Side-chain swaps in a minibinder against an SRPBCC family protein

The target is an SRPBCC family protein from Loigolactobacillus coryniformis.

Target sequence: MQKAVFTNILDVTTSMTGIQALLADPRRLHEWVPDIQSVTAVAAQFQVTRGAGALNKHEVITVTNSGTMITYHSRQGWLEYDLVFTLRQVTAGVQIQEDLYLLDENNLPLSLLAPIAKYAFNVNLERLAQIVA

Starting minibinder: SKKAKKLKILAKLLLSFNSNVDGSSLAAEIDDNDDEDALVKLAIELFEAFLEQAKGNKEDYKKMKKSYKKLKKYLKQ

Here is the predicted structure of the unmutated complex.
Amino acid sequence: MQKAVFTNILDVTTSMTGIQALLADPRRLHEWVPDIQSVTAVAAQFQVTRGAGALNKHEVITVTNSGTMITYHSRQGWLEYDLVFTLRQVTAGVQIQEDLYLLDENNLPLSLLAPIAKYAFNVNLERLAQIVA
Amino acid sequence: SKKAKKLKILAKLLLSFNSNVDGSSLAAEIDDNDDEDALVKLAIELFEAFLEQAKGNKEDYKKMKKSYKKLKKYLKQ
Repeated sequence: MQKAVFTNILDVTTSMTGIQALLADPRRLHEWVPDIQSVTAVAAQFQVTRGAGALNKHEVITVTNSGTMITYHSRQGWLEYDLVFTLRQVTAGVQIQEDLYLLDENNLPLSLLAPIAKYAFNVNLERLAQIVA
Repeated sequence: SKKAKKLKILAKLLLSFNSNVDGSSLAAEIDDNDDEDALVKLAIELFEAFLEQAKGNKEDYKKMKKSYKKLKKYLKQ
């Protein structure tokens, strides 16, 4: 079975519907992810462009949405990945679990980089929480 | 060199995680730099910026500091 590079968990005081709407639409990535230059929807795919210095300057995201599990499948970029959001209703709101899976490690020292990536993705997730709260 | 190429990729990856800086000019400087010692120094500086940001969370800081020590050994081989 595939093992996640990292897992982040965050509780947000908001509605399930609000989180689902935001995550299901990558055109809203710029609201909570820095350095998104554009997202264009083309034939059920989202063409994402980041700043000129990004490793994944261009990538194509396809979204799988089961309601409580939303997955971004990123392809055609330098680093190809699946980013999985699992949503659970909790007493004060919604718990978001974020798991990153890489299709190819590209000879990266991932055990050394995973804590940094986890932290950086959690910062973005906290920005998402502020938007929907 | 092969080592310089790996150092450039690592530095750009660390730069991409630091979202508050316009990375396009720095990424170009990284691509044009074949000085391995300069690239190692830059990668270390980018990682240290993350450590400074993480000081507010002791558990995150502790884990990142362990990764930082291992990364420094990896870079200086």

Every structure and binding outcome here comes from a computer model's prediction, not from measurement.

Round 1 paired A27K in the binder's second helix with S67M in its fourth. Ala27 lay against the target's Gly53, while Ser67 only grazed Ser111, Leu112 and Pro115. Predicted affinity was lower, so the starting sequence remained the working design. Lys27 formed a salt bridge with the target's Asp35 and Met67 packed against Leu112 and Pro115, but the binder's Ala54 lost touch with the target's Tyr119. That loss may have outweighed the gains, though neither swap can be blamed alone.

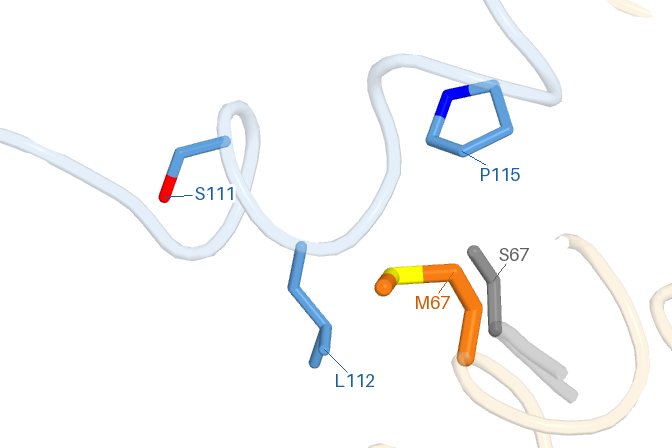
S67M beside the target's Ser111, Leu112 and Pro115, with the old side chain gray, the new one orange and target residues blue. Throughout, dashed lines are the polar contacts of just the one model drawn; the text counts only contacts that most of the models share.

Round 2 tried M64I in the fourth helix, where methionine touched the target's Pro115 and Tyr119. The swap was predicted to be neutral and was not kept. Isoleucine held on to Tyr119 alone, suggesting that the Pro115 contact mattered little.

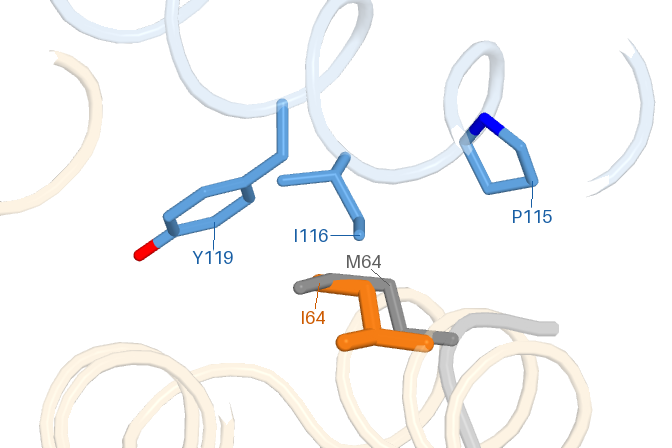
M64I with the target's Pro115, Ile116 and Tyr119.

Round 3 combined G23V in the second helix with F50Y in the third. Gly23 brushed the target's Gly53, and Phe50 rested on Ile116 and Tyr119. The modelled interaction hardly changed, and both swaps were dropped. Val23 found no lasting partner, while Tyr50 repeated phenylalanine's contacts, its hydroxyl apparently adding nothing.

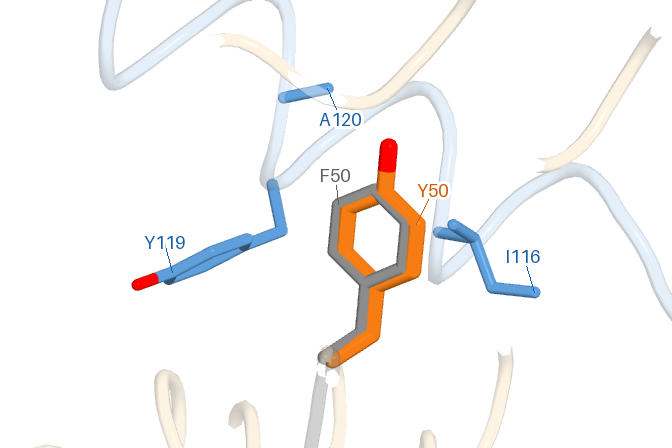
F50Y near the target's Ile116, Tyr119 and Ala120.

In round 4, S24H replaced a second-helix serine touching the target's Ala52, and Y74V replaced a fourth-helix tyrosine lying on Pro109 and Leu112. The pair was inferior by the score and was discarded. His24 still met Ala52, but Val74 scarcely reached Leu112 and missed Pro109. Losing the ring's broad surface is a plausible cause, although the histidine may have contributed.

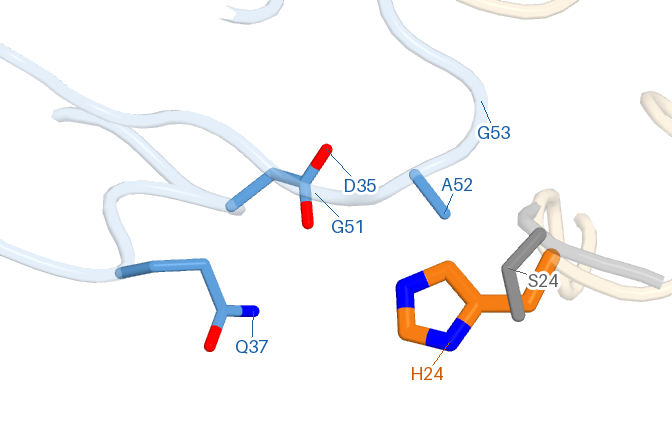
S24H among the target's Asp35, Gln37, Gly51, Ala52 and Gly53.

Round 5 made A27E at the alanine facing the target's Gly53. Predicted affinity stayed level, and alanine was retained. Glutamate hydrogen-bonded to the Gly53 backbone and formed a salt bridge with the target's Lys57. Exposed polar contacts often barely repay the cost of shedding water, which may be the case here.

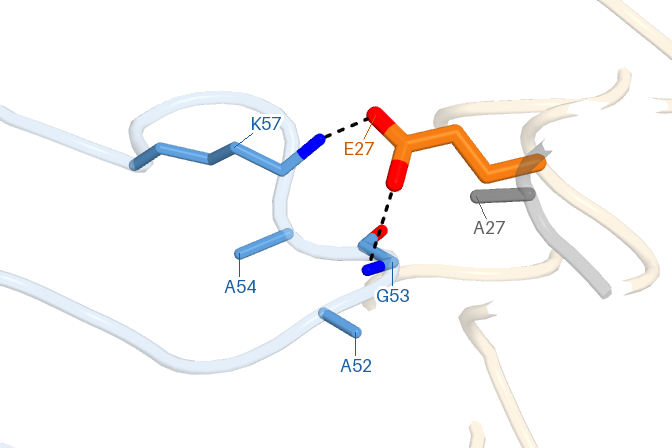
A27E beside the target's Ala52, Gly53, Ala54 and Lys57.

Round 6 tested S19A in the loop after the binder's first helix, where serine touched the target's Pro34. The result was comparable by the score, leaving the working design unchanged. Alanine kept the contact, so the hydroxyl seemed dispensable in this design.

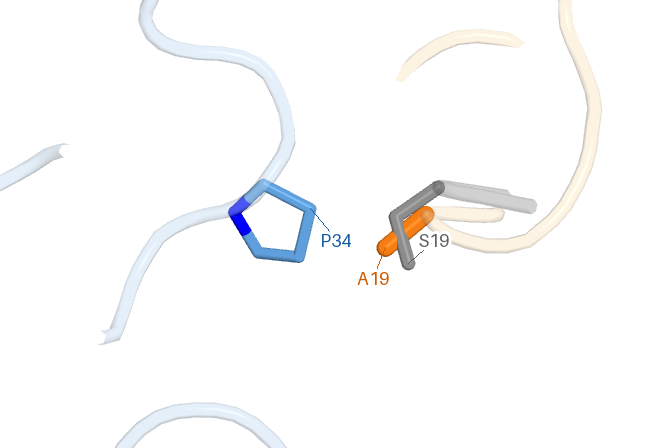
S19A next to the target's Pro34.

Round 7 introduced F50M, replacing the third-helix ring that sat on the target's Ile116 and Tyr119. The modelled interaction got much stronger, and this became the working design. Met50 kept both partners and also reached Ala120. Elsewhere, the binder's Lys12 gained packing and a backbone hydrogen bond with the target's Gly53, and the binder's Leu71 met Leu112. A flexible, unbranched side chain probably fitted this target helix better than the rigid ring of phenylalanine or tyrosine, letting the wider interface settle.

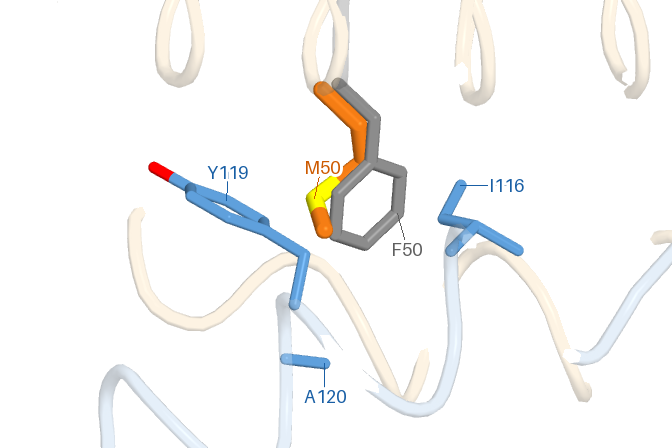
F50M against the target's Ile116, Tyr119 and Ala120.

Round 8 applied M64W to a methionine that now touched the target's Pro115, Ile116 and Tyr119. The variant was predicted to bind far worse and was set aside. The model could not place it on the target with confidence, so no new contacts could be read. Since isoleucine had been tolerated, tryptophan's bulk was the likely problem.

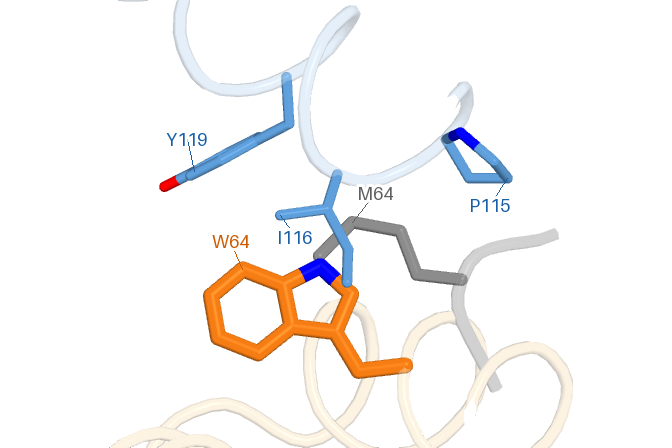
M64W with the target's Pro115, Ile116 and Tyr119.

Round 9 changed two first-helix residues with L10D and F17Y. Leu10 touched the target's Pro109, and Phe17 lay across Ile116, Ala117 and Ala120. Predicted affinity was sharply lower, and neither swap was kept. No reliable complex emerged. Each swap brought a polar group to a nonpolar surface, a carboxylate in one case and a hydroxyl in the other, so either could have been responsible.

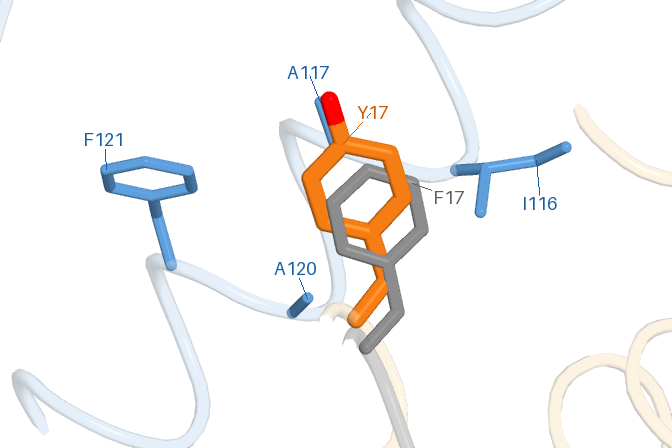
F17Y near the target's Ile116, Ala117, Ala120 and Phe121.

Round 10 tried I9V in the first helix, where isoleucine leaned on the target's Trp78. The model rated the swap neutral, and isoleucine stayed. Valine touched both Trp78 and Leu55, so a slightly smaller hydrophobic group appeared sufficient.

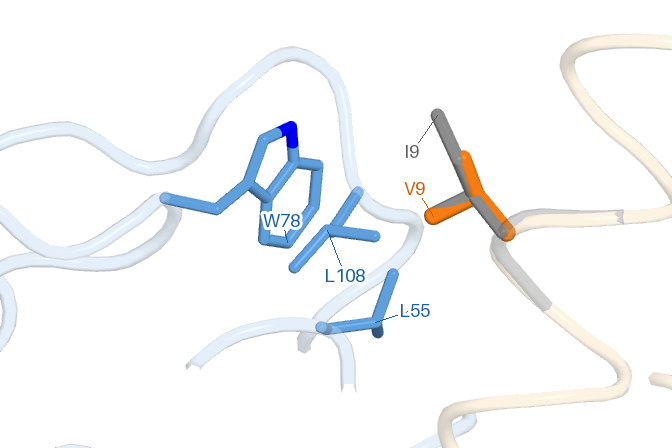
I9V among the target's Leu55, Trp78 and Leu108.

Round 11 joined S24A with M64I. Ser24 now only skimmed the target's Ala52, while Met64 met Pro115, Ile116 and Tyr119. The modelled interaction was about as strong as before, and the pair was not adopted. Ala24 packed against Ala52 and Ile64 preserved all three contacts, again suggesting that a medium-sized aliphatic residue suffices at 64.

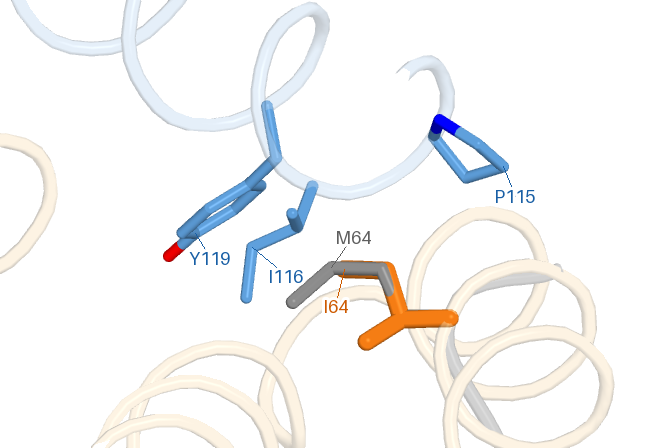
M64I beside the target's Pro115, Ile116 and Tyr119.

Round 12 made A54Y in the third helix, at an alanine resting on the target's Tyr119. This was predicted to be strongly deleterious and was rejected. The binder's placement became too uncertain to interpret. With a methyl group already reaching Tyr119, there was probably no room for a ring.

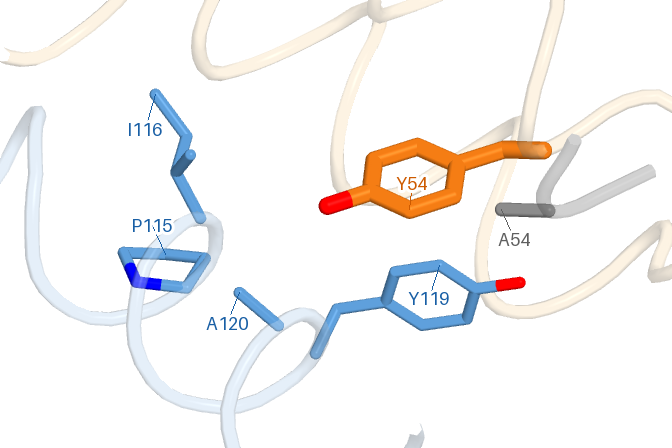
A54Y with the target's Pro115, Ile116, Tyr119 and Ala120.

Round 13 tested F17Q alone, at the phenylalanine covering the target's Ile116, Ala117 and Ala120. The variant was far inferior by the score, so phenylalanine stayed. Again the model gave no trustworthy arrangement. A polar amide is a poor partner for this nonpolar patch, and the result suggests that Phe17 is an anchor.

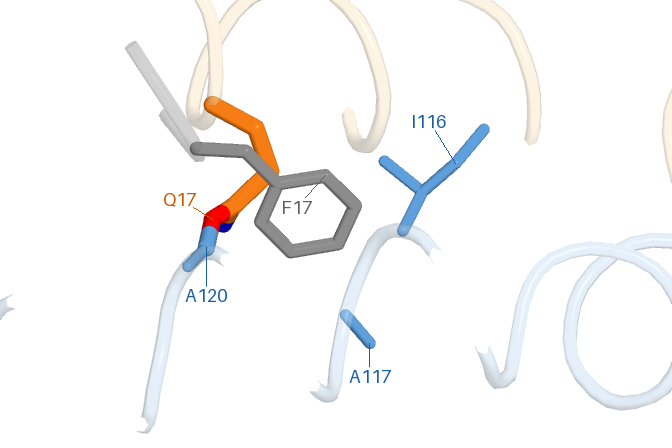
F17Q facing the target's Ile116, Ala117 and Ala120.

Round 14 brought L10Y to the leucine touching the target's Pro109. The variant was predicted to bind about equally well and was not carried forward. Tyrosine kept Pro109 and added Leu108, so the site seemed to have room for a ring without rewarding it.

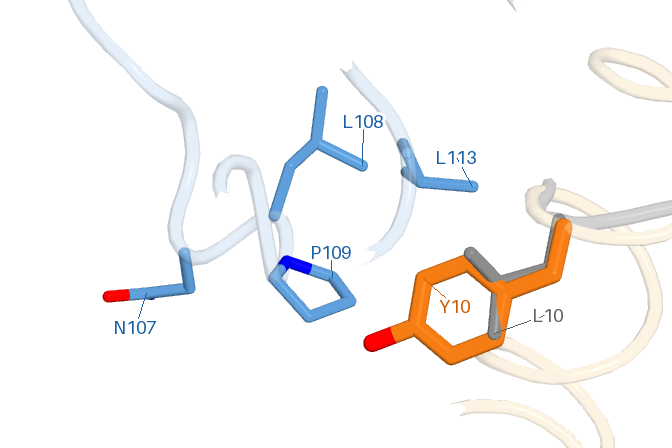
L10Y near the target's Asn107, Leu108, Pro109 and Leu113.

Round 15 coupled I9M with S19F, changing the binder's contacts with the target's Trp78 and Pro34, respectively. The modelled interaction got weaker, and the working design stood. Met9 touched Leu55 and Trp78, but Phe19 had no steady partner. The first helix also rearranged its contacts: Leu10 traded Pro109 for Leu113, Lys12 lost its hydrogen bond to Gly53, and Leu13 left Leu108. The bulky loop residue may have disturbed that helix, but neither swap was tested alone.

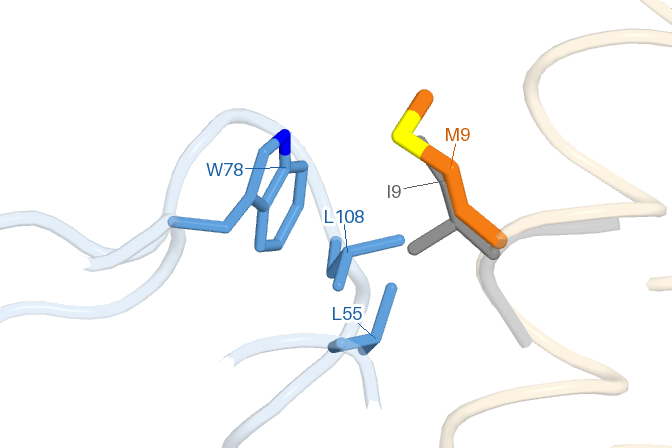
I9M with the target's Leu55, Trp78 and Leu108.

Round 16 combined I9L, at the Trp78 contact, with F47V, at a third-helix phenylalanine touching the target's Ile116. Predicted affinity was essentially unchanged, and both were left out. Each new residue kept its partner, although the binder's Met64 slipped off Pro115 and Ile116. Position 47 apparently did not need a ring.

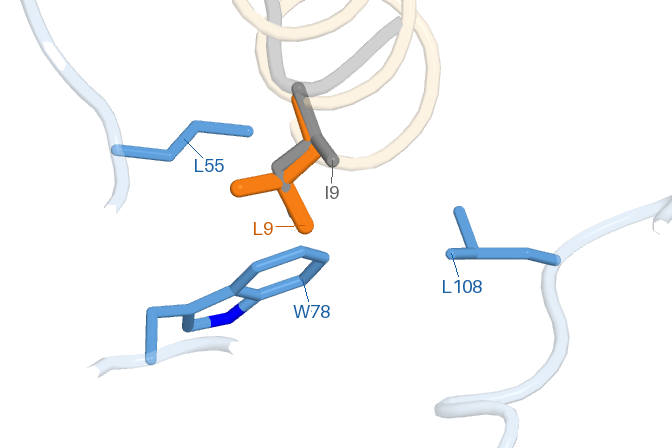
I9L beside the target's Leu55, Trp78 and Leu108.

Round 17 paired G23K with A54S. Gly23 had no persistent target contact, and Ala54 sat against the target's Tyr119. The combination was predicted to bind better and became the working design. Lys23 formed a salt bridge with the target's Asp35, and Ser54 stayed on Tyr119, probably because it is nearly as small as alanine. Meanwhile, the binder's Leu10 left Pro109, Ser19 left Pro34, and Lys12 lost its hydrogen bond to Gly53. The salt bridge is an appealing explanation, but the swaps were not separated, and a bridge to Asp35 also appeared in round 1's weaker prediction.

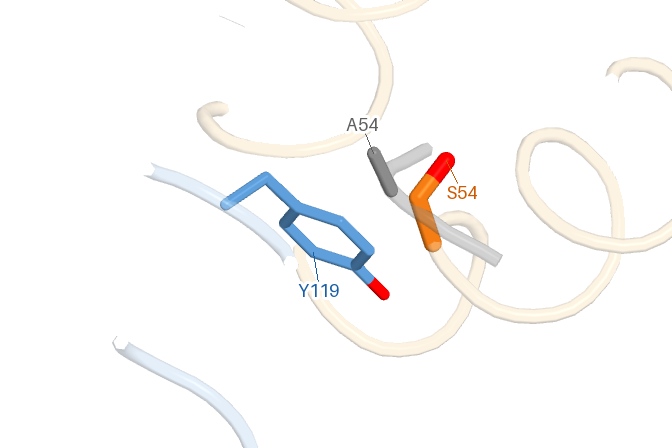
A54S next to the target's Tyr119.

That design, carrying G23K, F50M and A54S, was the best overall. It had a confidently modelled interface and much higher predicted affinity than the start.

Final sequence: SKKAKKLKILAKLLLSFNSNVDKSSLAAEIDDNDDEDALVKLAIELFEAMLEQSKGNKEDYKKMKKSYKKLKKYLKQ

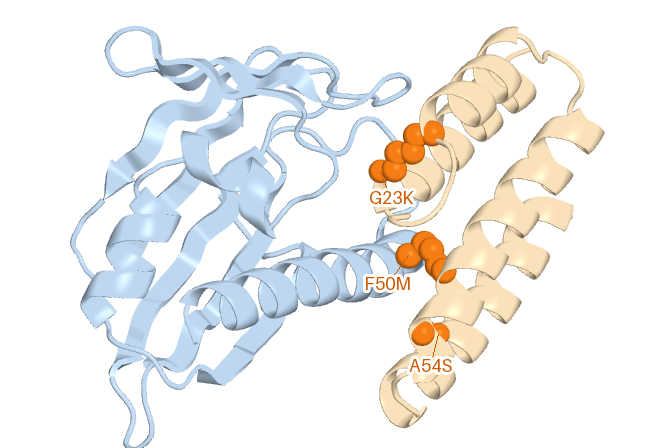
The final complex, with the target pale blue, the binder pale orange and side chains that differ from the start as orange spheres.

The predictions favor a binder that covers the target's helical surface from Ile116 to Ala120 with well-fitted nonpolar side chains. On the binder, that means phenylalanine at 17, flexible methionine at 50, a small residue at 54, methionine or isoleucine at 64, and a hydrophobic residue at 47, where valine also served.

Around that core, the modelled interface uses an aliphatic residue at 9 against the target's Trp78, Leu13 against Leu55 and Leu108, and Leu71 and Tyr74 against Leu112, with the tyrosine also covering Pro109. At the polar edge, the binder's Lys23 pairs with Asp35 and its Ser19 hydrogen-bonds to Arg127, though neither contact's value was isolated.

The predictions argue most clearly against large rings at 54 or 64 and a polar replacement for Phe17. With less certainty, since these swaps came in pairs, they also discourage a negative charge at 10, bulk at 19 and shrinking Tyr74.